A minibinder against a Bacteroidota DUF4286 protein

The surface our binder covers has two parts: a patch of beta strands, with loops at its margins, and a helical stretch alongside. It belongs to a DUF4286 domain-containing protein from Bacteroidota.

Here is the target sequence: MLIFNTTYLVENEFYPQWINWVQESLIPFMMSTAGFSEPQIAKVLSGESVKETSYSVQFKISDKNALNDWMRQYGEDFAKLCSANFGNHVLFFSTMLELINDDK

And here is the starting minibinder, 71 residues long: SFAEEQLEQIRKLLDKAKNSDKKKAEFILQMIKSAFEQLLYEIEEDEEEGEAIREEYESLREEYIALEESR

Predicted structure:
Amino acid sequence: MLIFNTTYLVENEFYPQWINWVQESLIPFMMSTAGFSEPQIAKVLSGESVKETSYSVQFKISDKNALNDWMRQYGEDFAKLCSANFGNHVLFFSTMLELINDDK
Amino acid sequence: SFAEEQLEQIRKLLDKAKNSDKKKAEFILQMIKSAFEQLLYEIEEDEEEGEAIREEYESLREEYIALEESR
Repeated sequence: MLIFNTTYLVENEFYPQWINWVQESLIPFMMSTAGFSEPQIAKVLSGESVKETSYSVQFKISDKNALNDWMRQYGEDFAKLCSANFGNHVLFFSTMLELINDDK
Repeated sequence: SFAEEQLEQIRKLLDKAKNSDKKKAEFILQMIKSAFEQLLYEIEEDEEEGEAIREEYESLREEYIALEESR
């Protein structure tokens, strides 16, 4: 079981538009394209920032082959979707995680 | 490509770190470190894509190292 994680650095003024986009556009897009499940949106607890806050949006997917296939087919579209709506007000990067203890 | 888009985000994160206070820059630099590690993994999965972005990847990594050493 893998997690496709994207971390967003969101200017606080843009949070309402960003969270709406995540819930109304990003999650429906991801859920329609492959075997992604269990979308989770979390705030990254970090040092004090008046201007920006980091958030994690995660999806589970069954294995690396499924994730690699999705990346080849939709990865560029995903990255362009993430960058098109907010310009430099929301920056992001994605990571792939393997669940070590995935029965729990 | 996804790798090219990720490299563009690393560029933007580096620019933001340069214009941030010390505490914020440290957080952004940790994000950049994770992004480079993930991108290196993806380059190993696709040699052709890795070759296409190698020059820019190495340039940005040198800039990251220089910035980390300056703080």

Every structure and every verdict here comes from computation, and no affinity has been measured.

At the start, the binder's first helix runs from the target's helical Met71, Gly75 and Phe78 across to strand residues Leu91 and Phe92. Its second helix covers the target's Leu9, Phe93 and Met96. Each new design mutates the working design, the best so far, and is compared with it.

We begin with Phe2Glu, Gln6Met and Lys23Gln. For this binder, the combination is predicted to hinder binding severely. No reliable pose emerges, so we can only inspect what is given up. In the first helix, Phe2 rests against the target's Met71, Gly75 and Phe78, and Gln6 hydrogen-bonds to the backbone of Ser94. Lys23, in the second helix, only grazes Gly47. A charge is a plausible misfit in that greasy Phe2 site, but we cannot separate the mutations.

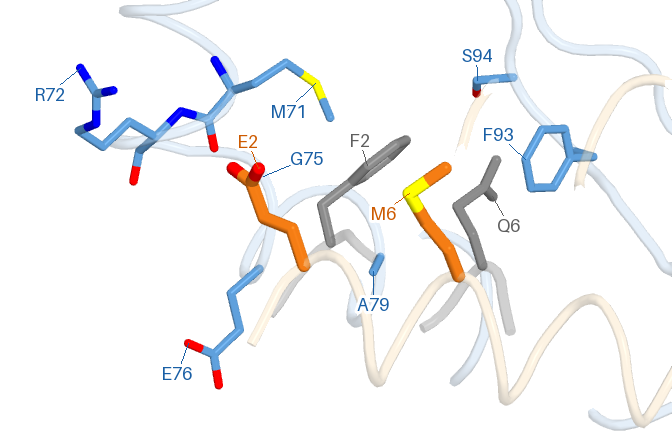
Phe2Glu and Gln6Met near the target's Met71, Gly75 and Ser94, with old side chains gray, new ones orange and target residues blue. These views use one predicted model apiece and draw its polar contacts as dashes; the text follows the consensus of the predictions, so the two can differ.

Now take Gln6Ile alone. This variant shows greatly reduced predicted binding, again without a trustworthy pose. Isoleucine cannot make a side-chain hydrogen bond, so the starting design may depend on that link to the target's Ser94.

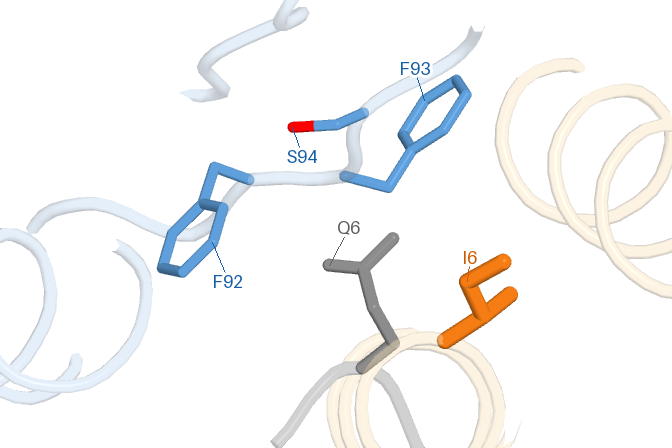
Gln6Ile beside the target's Phe92, Phe93 and Ser94.

Next come Glu5Ile, Phe27Glu and Ser34Gln. The modelled complex is likely tighter than with the working design. Glu5 sits uncomfortably near the target's Glu76; isoleucine removes that like charge and nestles against Glu76, Ala79 and Lys80. In the second helix, position 27 trades contact with the target's Val44, Ser46 and Ser54 for a hydrogen bond to the Gly47 backbone. Gln34 touches Phe93, as serine does. Charge relief is an appealing explanation, but the credit belongs to the set, and we carry all three forward.

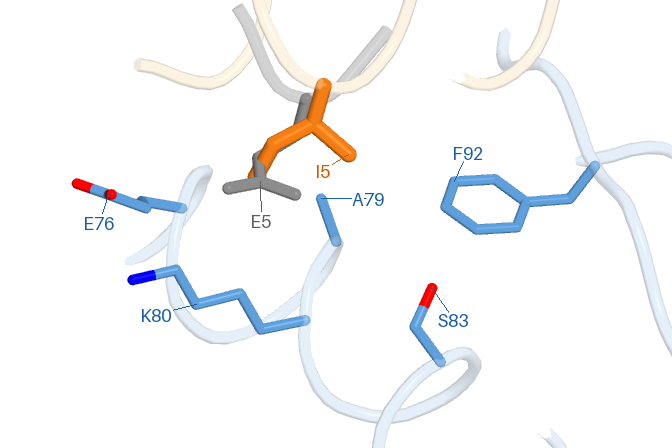
Glu5Ile among the target's Glu76, Ala79 and Lys80.

With Gln6Ile, Gln9Asn and Met31Leu, the computed call is much weaker binding. Ile6 only brushes the target's Ser94. Asn9, shorter than glutamine, touches Phe92 and Phe93 but misses the hydrogen bond to the Phe92 backbone. Leu31 keeps methionine's contact with Phe93. The binder's Phe2 also slips off Gly75, Phe78 and Ala79, so losing both backbone links may unseat the first helix.

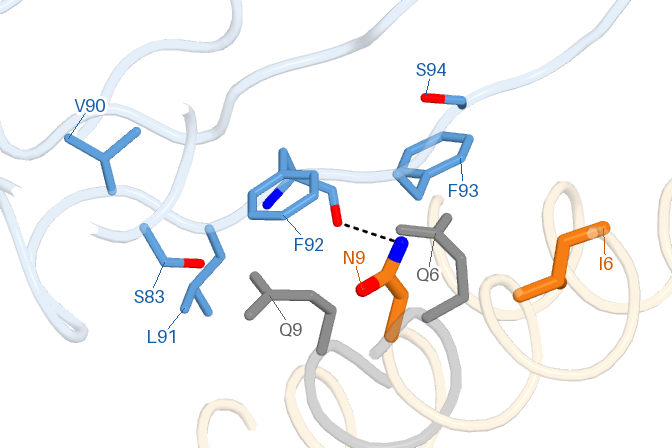
Gln9Asn and Gln6Ile along the target strand from Val90 to Ser94.

Lys16Leu is predicted to weaken binding. This first-helix lysine does two jobs: its hydrocarbon stem lies on the target's Leu9 and Leu91, while its tip forms a salt bridge with Glu52. Leucine hardly reaches those leucines and cannot pair with the acid, suggesting that both length and charge matter.

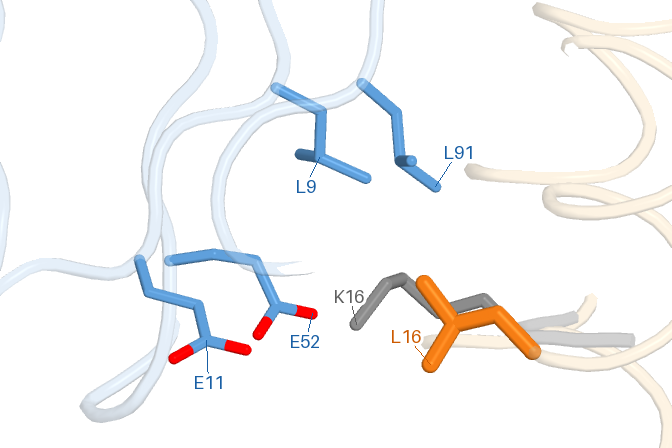
Lys16Leu near the target's Leu9, Glu11, Glu52 and Leu91.

Consider Gln6Ile, Gln9Asn and Ser59Arg. Together they are expected to hinder binding badly. Ile6 makes no lasting contact, and Asn9 touches the target's Phe92 without the backbone hydrogen bond. Position 59, in the third helix, stays clear of the target as either residue. Suspicion therefore falls on the two glutamine replacements, though neither is isolated here.

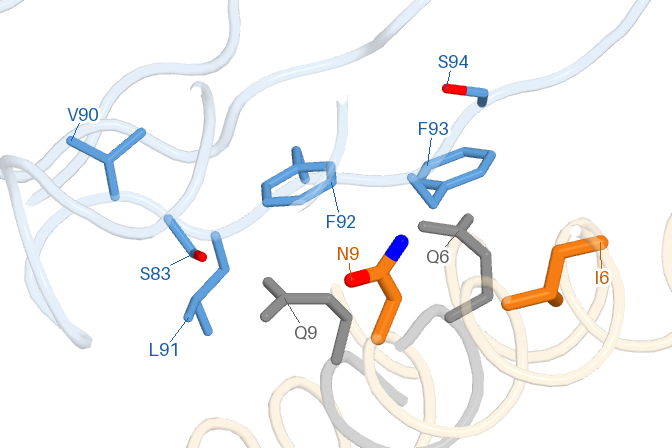
Gln9Asn and Gln6Ile facing the target's Phe92, Phe93 and Ser94.

The Ser1Tyr variant shows reduced binding in the model. Serine, at the binder's very tip, just touches the target's Glu76, while the larger tyrosine finds no stable partner. So small a contact change does not really explain the loss.

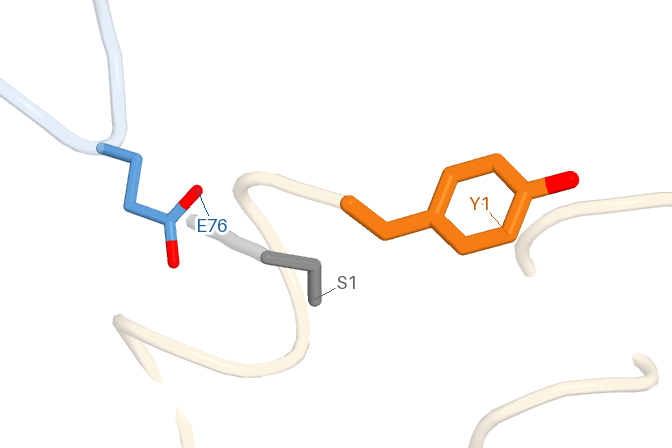
Ser1Tyr near the target's Glu76.

With Ile28Phe, the predicted complex is likely no different in strength. This second-helix position keeps its contact with the target's Leu9, and the ring also reaches Glu52. Meanwhile the binder's Lys24 loses a hydrogen bond to the Glu52 backbone. Gains and losses may cancel, and we keep isoleucine.

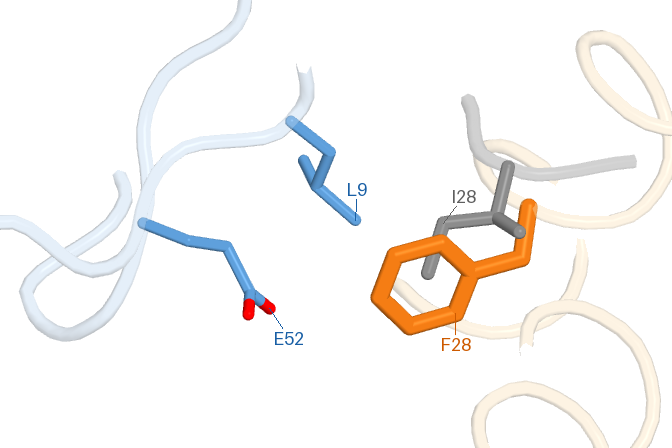
Ile28Phe beside the target's Leu9 and Glu52.

For Glu27Ala, the computed verdict is weakened binding. Alanine cannot reproduce glutamate's hydrogen bond to the backbone of Gly47, in a target loop, and makes no persistent contact. The bond seems useful, although the binder's Phe2 and Ile5 shed contacts too.

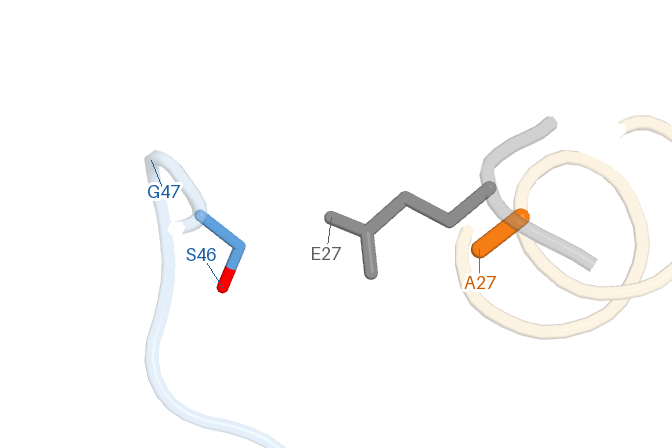
Glu27Ala next to the target's Ser46 and Gly47.

Glu27Tyr, at the same position, is predicted to weaken binding. Tyrosine hydrogen-bonds to the target's Ser54 instead of Gly47, and Phe2 and Ile5 shed the same contacts as with alanine. Apparently not just any hydrogen bond will do; reaching the loop may help seat the whole binder.

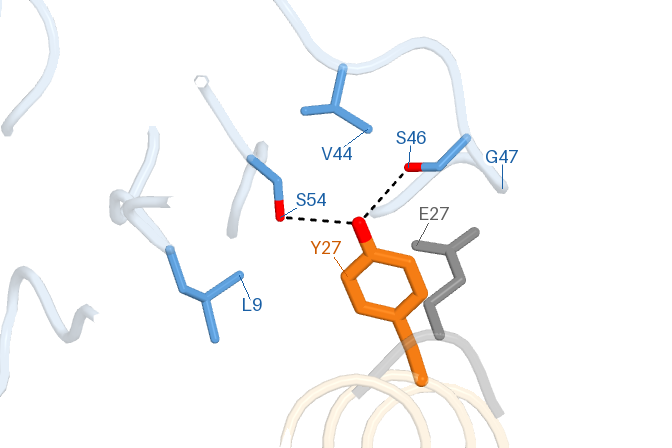
Glu27Tyr among the target's Ser46, Gly47 and Ser54.

Now we change the second helix with Lys24Ile, Ile28Arg and Met31Phe. For this binder, the trio is expected to hinder binding. Ile24 gives up the hydrogen bond to the target's Glu52 backbone and merely skims Ser49. Arg28 keeps Leu9 and adds a salt bridge to Glu52, while Phe31 keeps Phe93 and adds Thr7. These attractive additions evidently fail to compensate, and no single culprit can be named.

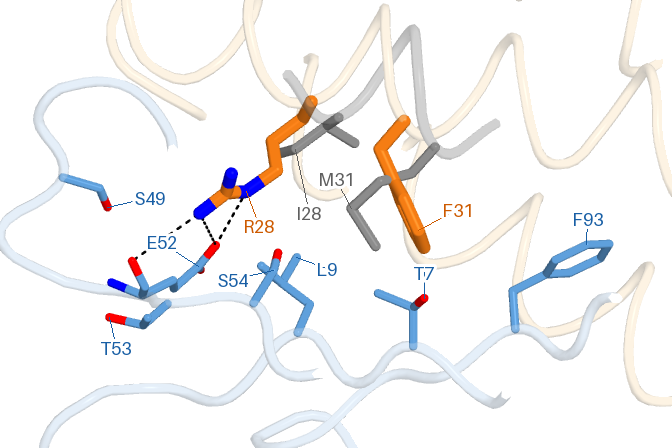
Met31Phe and Ile28Arg near the target's Thr7, Leu9, Glu52 and Phe93.

The variant with Ser1Val, Ile5Val and Lys16Arg shows reduced predicted binding. Val1 leans on the target's Glu76. The smaller Val5 keeps Ala79 but exchanges Glu76 and Lys80 for Phe92. Arg16 pairs with both Glu11 and Glu52 and hydrogen-bonds to the Asn88 backbone, yet leaves Leu9 and approaches the like-charged Lys51. Lost packing or repulsion could outweigh the new bonds.

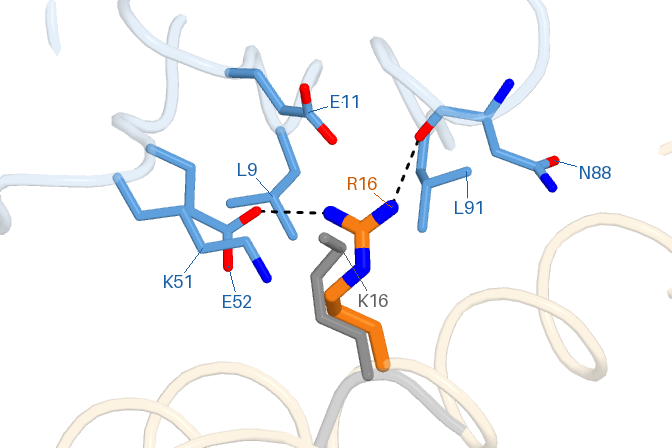
Lys16Arg among the target's Leu9, Glu11, Lys51 and Glu52.

With Ser20Lys, the modelled complex is likely about as tight as before. Serine, in the loop between the first two helices, has no regular contact with the target. Lysine reaches Glu52 for a salt bridge but also comes near Lys51. Attraction and repulsion may balance, so serine stays.

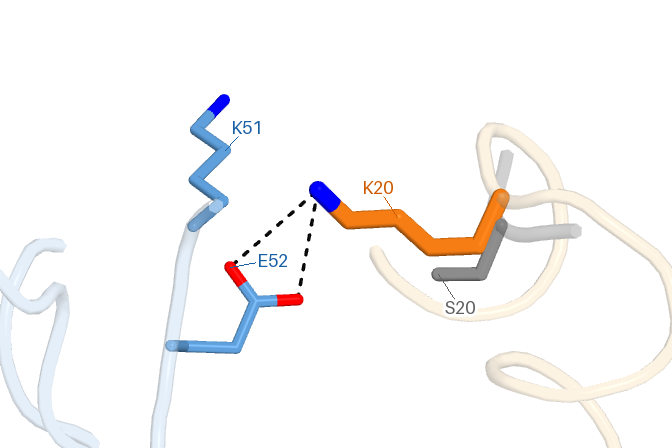
Ser20Lys near the target's Lys51 and Glu52.

For Leu13Phe, the computed call is improved binding. Leucine, in the first helix, touches only the target's Leu91, whereas the ring spans Leu9, Leu91, Phe92 and Phe93. It probably fills a hydrophobic space that leucine leaves partly open. This becomes our working design.

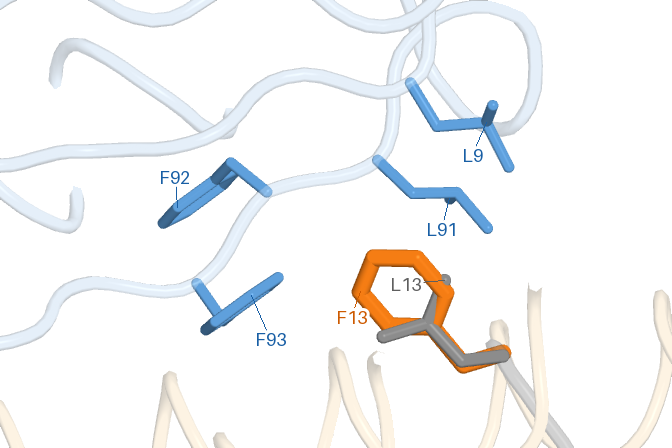
Leu13Phe against the target's Leu9, Leu91, Phe92 and Phe93.

Together, Gln9Asn, Met31Leu and Glu49Met are predicted to weaken binding. This time Asn9 retains the hydrogen bond to the target's Phe92 backbone, so that bond cannot be the whole story. Leu31 holds Phe93 but loses the contact methionine now makes with Leu9, which may contribute. Position 49, in the third helix, is out of contact before and after.

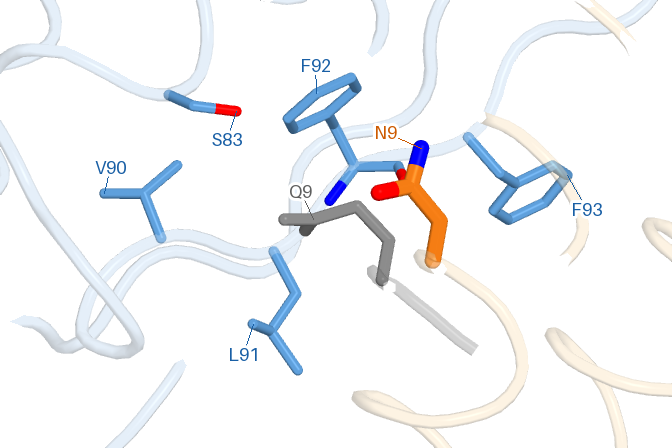
Gln9Asn beside the target's Leu91, Phe92 and Phe93.

We return to Gln6Ile alone. For this binder, it is predicted to be binding-neutral. Gln6 now only grazes the target's Phe92, Phe93 and Ser94, so there is no steady hydrogen bond to lose, and isoleucine settles on Phe92. A mutation that is very costly in the starting design is tolerated here, perhaps because Phe13 helps hold the helix. We keep glutamine.

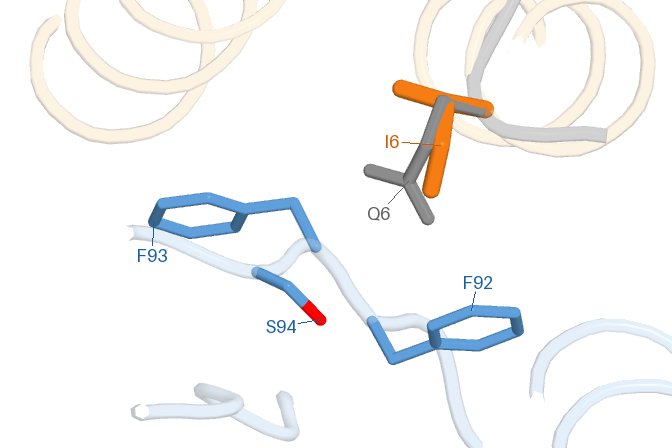
Gln6Ile alongside the target's Phe92, Phe93 and Ser94.

The best design overall thus carries Glu5Ile, Leu13Phe, Phe27Glu and Ser34Gln. Its predicted binding is far better than the starting design's, and its interface is modelled with confidence.

Here is its sequence: SFAEIQLEQIRKFLDKAKNSDKKKAEEILQMIKQAFEQLLYEIEEDEEEGEAIREEYESLREEYIALEESR

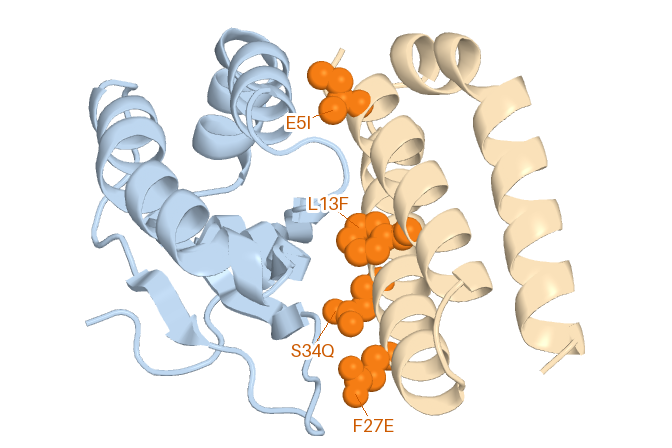
The final complex, with the target pale blue, the binder pale orange and side chains that differ from the start as orange spheres.

So what does this target want? The predictions favor hydrophobic cover for its strands: an aromatic ring at binder position 13, with Ile28 and Met31 over the target's Leu9 and Phe93. Against the target's helix, the favored design has Phe2 and an uncharged Ile5, with a small serine at the tip.

Around that core, the predictions favor well-placed polar groups. Binder Lys16 reaches the target's Glu11 and Glu52, and Gln9 and Gln38 bond to the backbone of Phe92 and Met96. Binder Lys12 engages Asn88, while Tyr41 and Glu45 hold Lys64, though these three and Gln38 are never varied. Glutamate beats alanine and tyrosine at position 27, even though its loop contact is not evident in the final model.

The predictions argue against a short, greasy residue at position 16, and against removing Gln6 while it still bonds to the target's Ser94. They also suggest caution with acids beside the target's Glu76, and with extra positive charge aimed at Glu52, where Lys51 sits next door.